# Editing a minibinder against a nucleotidyl transferase domain protein

## The starting design

The target is a polymerase nucleotidyl transferase domain-containing protein from the FCB group of bacteria, and the binder is a helical miniprotein of 64 residues.

Target sequence: MDPRASIRPVLDRMVQRLADEYAPERIVLFGSHAAGTADADSDIDLLIVKDTSERFLDRWTTVQRLLTGLHFSIPVETLHFSIPVETIVLTPTEVETRIESGDAFLHTILDQGEILYES

Starting binder: RRYRRFLYIIATLLGIDPDKFIESFERYAKELGVDEDDEYEEVLKLFIDEHKDEYGEAFERFFR

The structures here are computed rather than measured, so every effect on binding is a prediction.

The binder meets the target with three helices. From helix 1, Phe6, Ile9, Ile10, Thr12 and Leu13 cover a largely hydrophobic surface that includes the target's Phe30, Phe56, Leu57, Trp60, Ile88 and Phe105. The binder's Arg5 forms salt bridges with the target's Asp43 and Asp45.

Helix 3 gathers Tyr40, Glu41, Leu44, Lys45 and Ile48 around the target's Leu57, Asp58, Trp60 and Thr61. From helix 4, Phe62 and Phe63 both rest on the target's Phe56.

Each trial edits the template, meaning the best design so far, and is judged against it. Edits always refer to binder positions.

## Trial 1: L44R + F63M

With L44R + F63M, the modelled interaction gets weaker. In the template, Leu44 touches the target's Leu57 and Trp60, and Phe63 touches its Phe56 and Leu57. The variant has no reliable pose. A charge and the loss of a ring may both disturb the packing around target Leu57, but their effects cannot be separated. The template stays.

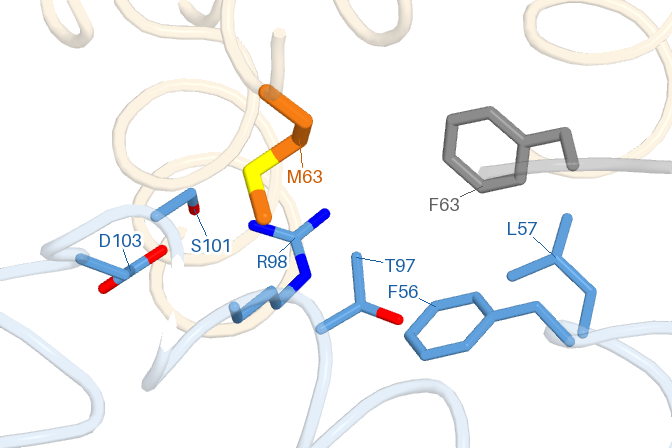
F63M near target Phe56, Leu57 and Arg98, with the variant laid onto the earlier pose; in close-ups the old side chain is gray, the new one orange and target residues blue. The close-ups each come from a single predicted structure, whose polar contacts are dashed; the discussion ignores those that don't recur across predictions.

## Trial 2: Y3H + F62M

Y3H + F62M makes the modelled interaction stronger. Binder position 3 has no persistent target contact with either side chain. Phe62 lies against the target's Phe56 and Arg98, whereas Met62 touches only Phe56. The binder's Glu41 also comes close to the like-charged target Asp58.

These contacts do not explain the gain, although flexible methionine may fit more easily than a rigid ring. Both edits enter the template.

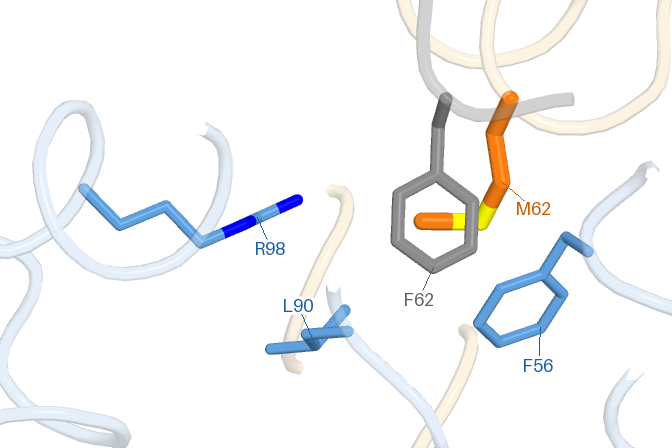
F62M beside target Phe56, Leu90 and Arg98.

## Trial 3: F6N + M62V

Under F6N + M62V, the modelled interaction becomes much weaker, and the binder cannot be placed with confidence. Phe6 spans the target's Leu57, Trp60 and Glu86 in the template, while Met62 meets target Phe56. Small, polar asparagine is probably a poor cover for that surface, and valine has less reach than methionine. Neither edit is kept.

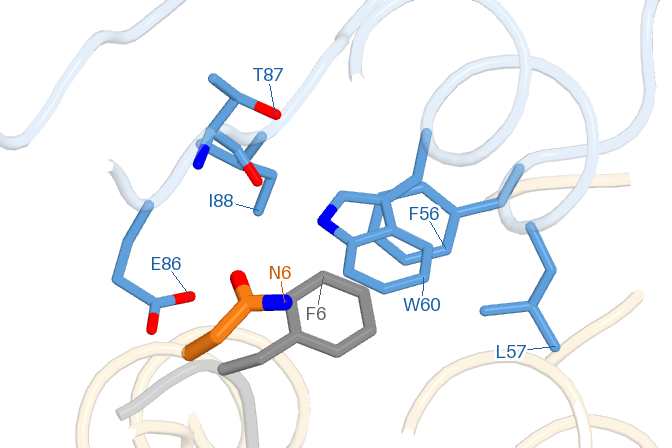
F6N among target Leu57, Trp60, Glu86 and Ile88.

## Trial 4: L13R + M62D

The pair L13R + M62D leaves the modelled interaction far weaker. The template's Leu13 sits against the target's Arg98 and Phe105 and makes a backbone hydrogen bond to Arg98. Arginine here would bring like charges together, while Asp62 would put a carboxylate beside target Phe56. Either could be costly, but no dependable pose emerges to check this. Both edits are dropped.

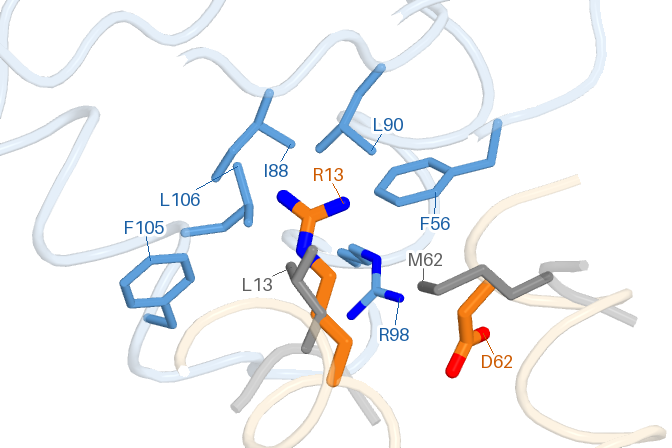
L13R + M62D near target Phe56, Arg98 and Phe105, with the variant laid onto the earlier pose.

## Trial 5: R5H + L13D

R5H + L13D weakens the modelled interaction. The pose shifts, and Arg5's salt bridge to target Asp45 disappears. His5 instead touches the target's Phe30, Glu86, Ile88 and Phe105, with a backbone hydrogen bond to Glu86. Asp13 trades leucine's packing and backbone hydrogen bond for a salt bridge with target Arg98.

The binder's Tyr8 and Ile9 gain contacts, while its Phe6, Thr12 and Phe63 lose some. The new arrangement apparently fails to repay what is lost, and the template is unchanged.

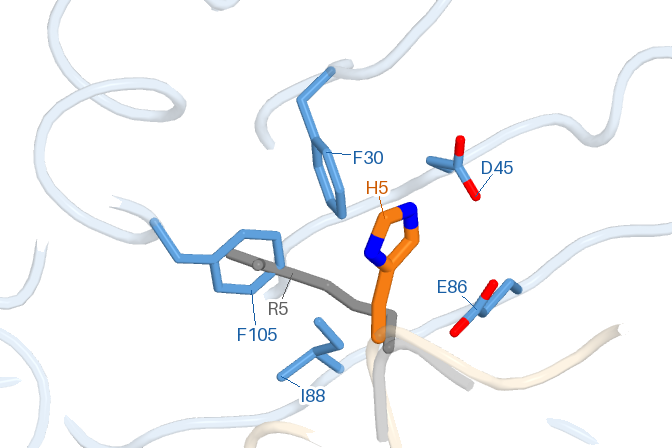
R5H near target Phe30, Asp45, Glu86 and Phe105, with the old binder laid onto the new pose.

## Trial 6: L13H + L44E

With L13H + L44E, the modelled interaction weakens greatly and no trustworthy pose remains. Both edits make a packing leucine polar: Leu13 against the target's Arg98 and Phe105, and Leu44 against its Leu57. Burying polar groups means stripping away their water, a plausible penalty at either site. The pair is discarded.

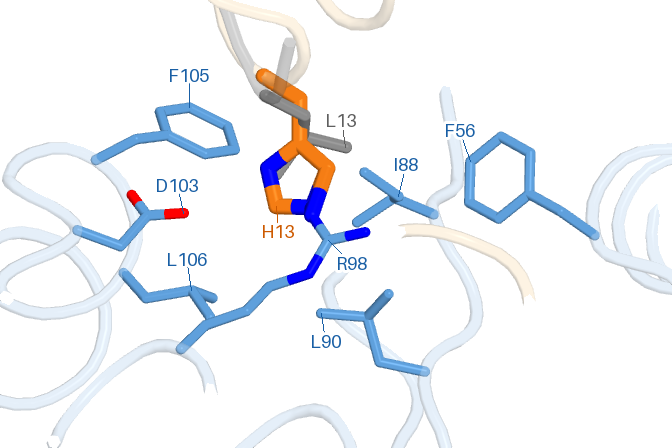
L13H beside target Ile88, Arg98 and Phe105.

## Trial 7: L13F

L13F alone gives a weaker modelled interaction. Phe13 keeps leucine's contacts with the target's Arg98 and Phe105, including the backbone hydrogen bond, and also reaches target Ile88. On helix 3, the binder's Glu41 loses its hydrogen bond to target Thr61, moves away from Asp58 and touches Trp60.

Hydrophobicity is evidently not enough at this position. The larger ring may alter how the whole binder is seated. Leu13 stays.

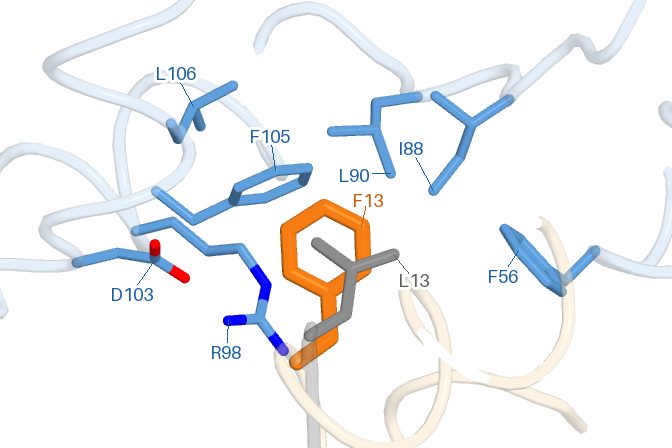
L13F among target Phe56, Ile88, Arg98 and Phe105.

## Trial 8: Y28W + Y40D + M62Q + R64Q

The combination Y28W + Y40D + M62Q + R64Q makes the modelled interaction weaker. Binder position 28 has no lasting target contact before or after. Asp40 loses tyrosine's packing on target Trp60, and Gln62 exchanges packing on target Phe56 for a hydrogen bond to Arg98. Gln64 only grazes the target, giving up Arg64's backbone hydrogen bond to target Arg55.

Elsewhere, the binder's Phe59 reaches the target's Phe56 and Leu57, and its Glu60 pairs with target Arg55, but its Glu41 and Phe63 lose contacts. Lost packing may matter, though no single edit can be blamed. None is carried forward.

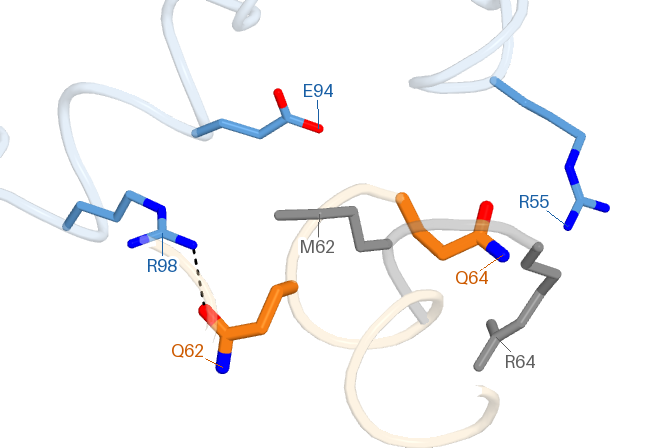
M62Q + R64Q near target Arg55, Glu94 and Arg98, with the old binder laid onto the new pose.

## Trial 9: L13E

After L13E, the modelled interaction is much weaker, with no convincing pose. Glutamate might seem a natural partner for the target's Arg98, but leucine packs against both that residue and target Phe105. Together with the aspartate variant, this suggests that a possible salt bridge cannot replace a well-fitting nonpolar side chain here. The template keeps leucine.

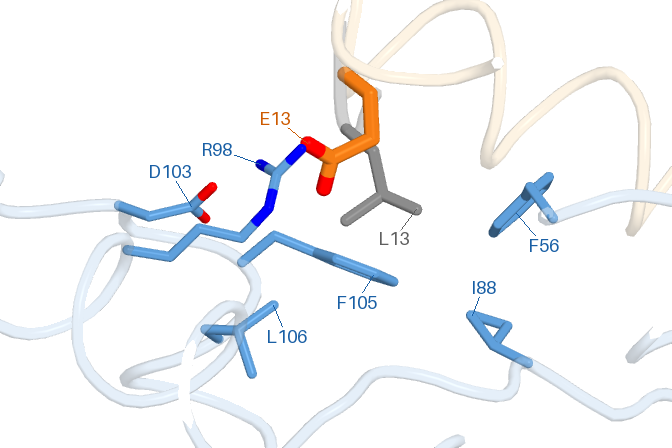
L13E near target Arg98, Asp103 and Phe105, with the variant laid onto the earlier pose.

## Trial 10: T12K

T12K strengthens the modelled interaction. Threonine and lysine both touch target Phe105, so the contacts alone give no explanation. Lysine suits a helix better than β-branched threonine, and its long carbon chain can lie along a ring while its charge stays in water. Either property could contribute. Lys12 joins the template.

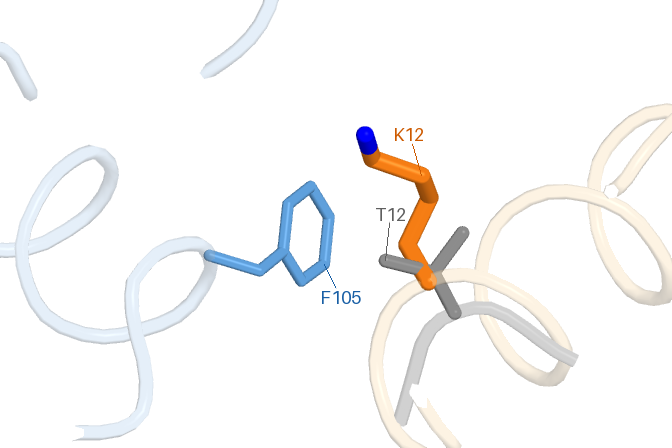
T12K beside target Phe105.

## Trial 11: I9W + I10W

I9W + I10W produces a far weaker modelled interaction. In the template, Ile9 fits among the target's Phe30, Glu86, Ile88 and Phe105, and Ile10 touches its Phe56. The variant has no well-defined pose, perhaps because two adjacent indole rings need more room than this surface offers. Both isoleucines are retained.

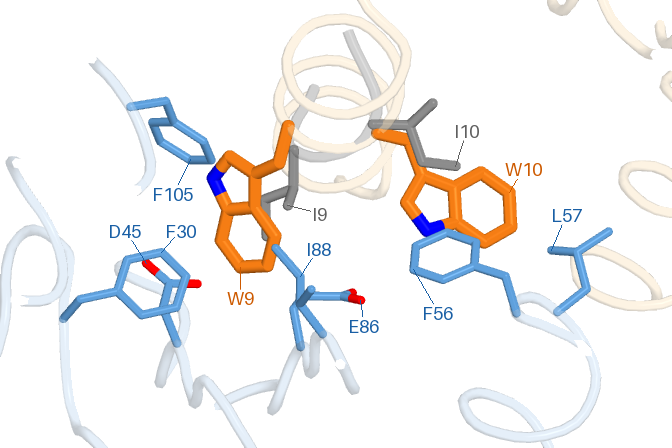
I9W + I10W near target Phe30, Phe56, Ile88 and Phe105.

## Trial 12: F6M + F63Y

With F6M + F63Y, the modelled interaction gets much weaker. The template's Phe6 reaches the target's Phe56, Leu57, Trp60, Glu86 and Ile88, but Met6 keeps only Trp60 and Glu86. Tyr63 still touches target Phe56 and adds a hydrogen bond to Arg98, yet loses Leu57. The binder's Leu13 gains contact with target Phe56.

Both edited positions thus let go of target Leu57, and the thinner hydrophobic packing probably outweighs the gains. The template stands.

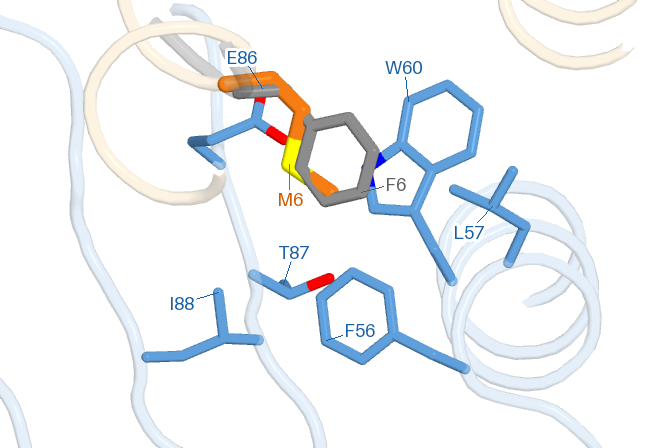
F6M among target Phe56, Leu57, Trp60 and Ile88.

## Trial 13: I9L + M62L

The modelled interaction gets stronger with I9L + M62L. Leu9 keeps isoleucine's contacts with the target's Phe30, Glu86 and Ile88 but leaves Phe105. Leu62 rests on target Phe56 as methionine does, and the binder's Leu13 now reaches that ring too.

Both edits preserve hydrophobicity and approximate size, so a better match of shapes is a reasonable inference. They pass into the template together.

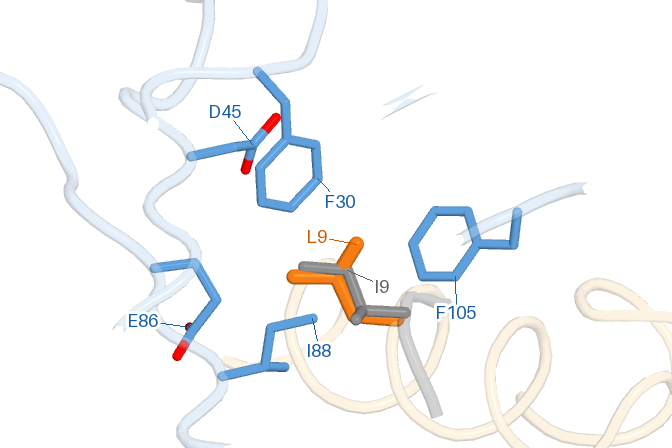
I9L among target Phe30, Glu86, Ile88 and Phe105.

## Trial 14: K12L + L62F

K12L + L62F results in a weaker modelled interaction. Leu12 touches target Phe105 just as lysine does, and Phe62 adds target Arg98 to its contact with Phe56. The extra contact brings no net benefit, echoing trial 2, where removing this ring accompanies a gain. The loss of lysine could equally be responsible. Lys12 and Leu62 remain.

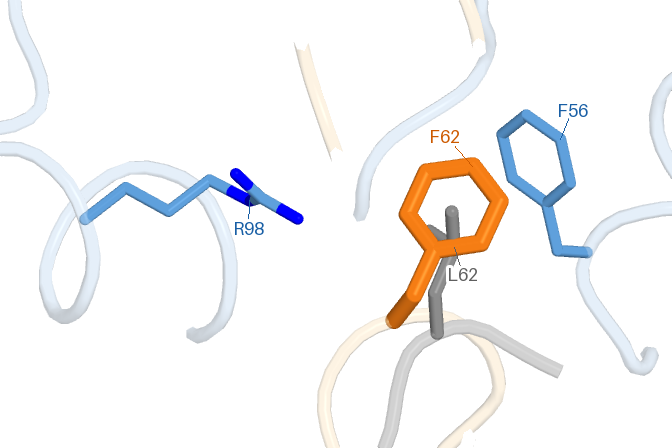
L62F beside target Phe56 and Arg98.

## Trial 15: E23R + I48V + E57P + E60R

For E23R + I48V + E57P + E60R, the modelled interaction is stronger. Binder positions 23, 57 and 60 make no consistent target contact in either design, and Val48 only brushes the target Leu57 that Ile48 packs against.

The contacts do not account for the gain. Replacing three glutamates makes the binder more positive, which might suit the acidic residues around the site, and proline might alter helix 4. All four edits are carried forward.

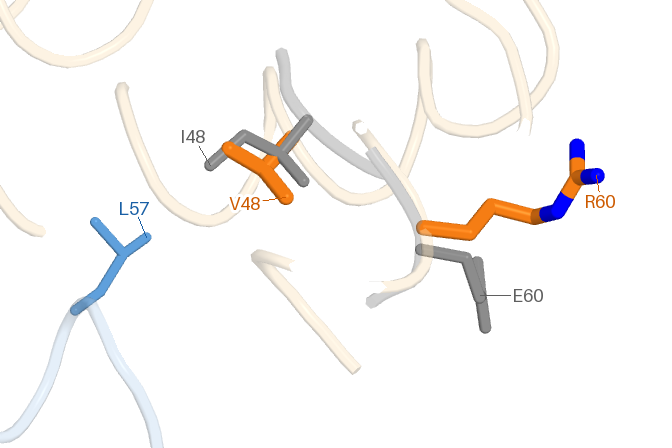
I48V + E60R, with target Leu57.

## Trial 16: K30E + E31R

K30E + E31R leaves the modelled interaction about the same. Both positions lie on helix 2, without regular target contact before or after, and the exchange preserves net charge. The template is kept.

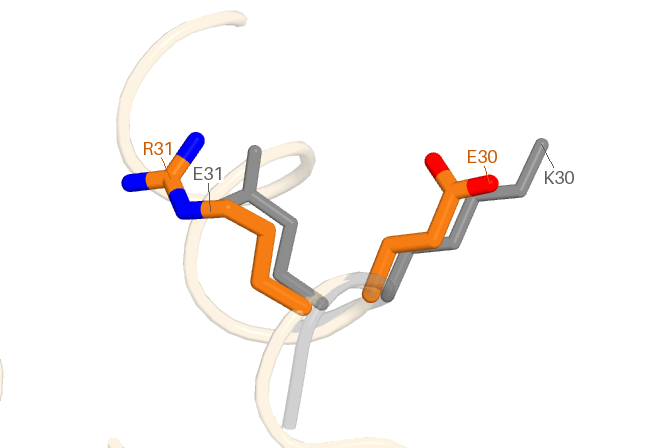
K30E + E31R, with no target residue close enough to be drawn.

## The resulting design

The best design is the template from trial 15. Relative to the start, it carries Y3H + I9L + T12K + E23R + I48V + E57P + E60R + F62L. Its modelled interaction is much stronger, and its interface is predicted with confidence.

Final binder: RRHRRFLYLIAKLLGIDPDKFIRSFERYAKELGVDEDDEYEEVLKLFVDEHKDEYGPAFRRLFR

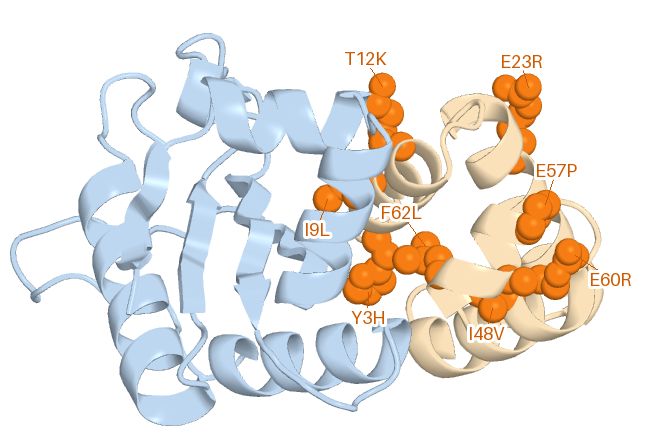
The whole final complex, with the target pale blue, the binder pale orange and the side chains that differ from the start as orange spheres.

## What this target wants from a binder

The predictions favor a closely fitted hydrophobic face on helix 1. The binder's Phe6 spans the target's Phe56, Leu57, Trp60 and Ile88, with Leu9 and Ile10 filling in beside it. Leucine is preferred at binder position 13, against the target's Arg98 and Phe105, where phenylalanine and glutamate each weaken the modelled interaction on their own. Lysine is favored over threonine at binder position 12.

The binder's Tyr40, Leu44, Leu62 and Phe63 extend the cover over the target's Phe56, Leu57 and Trp60, though the evidence for them comes from combined edits. Around this core, the favored design keeps salt bridges from binder Arg5 to target Asp45 and from binder Lys45 to target Asp58. It also keeps hydrogen bonds from binder Glu41 to target Thr61 and, through the backbone, from binder Arg64 to target Arg55.

The predictions argue against polar or charged replacements in the hydrophobic core, paired tryptophans at binder positions 9 and 10, and trading packing for a polar bond to target Arg98. At this site they favor side chains that fit well over those that simply touch more.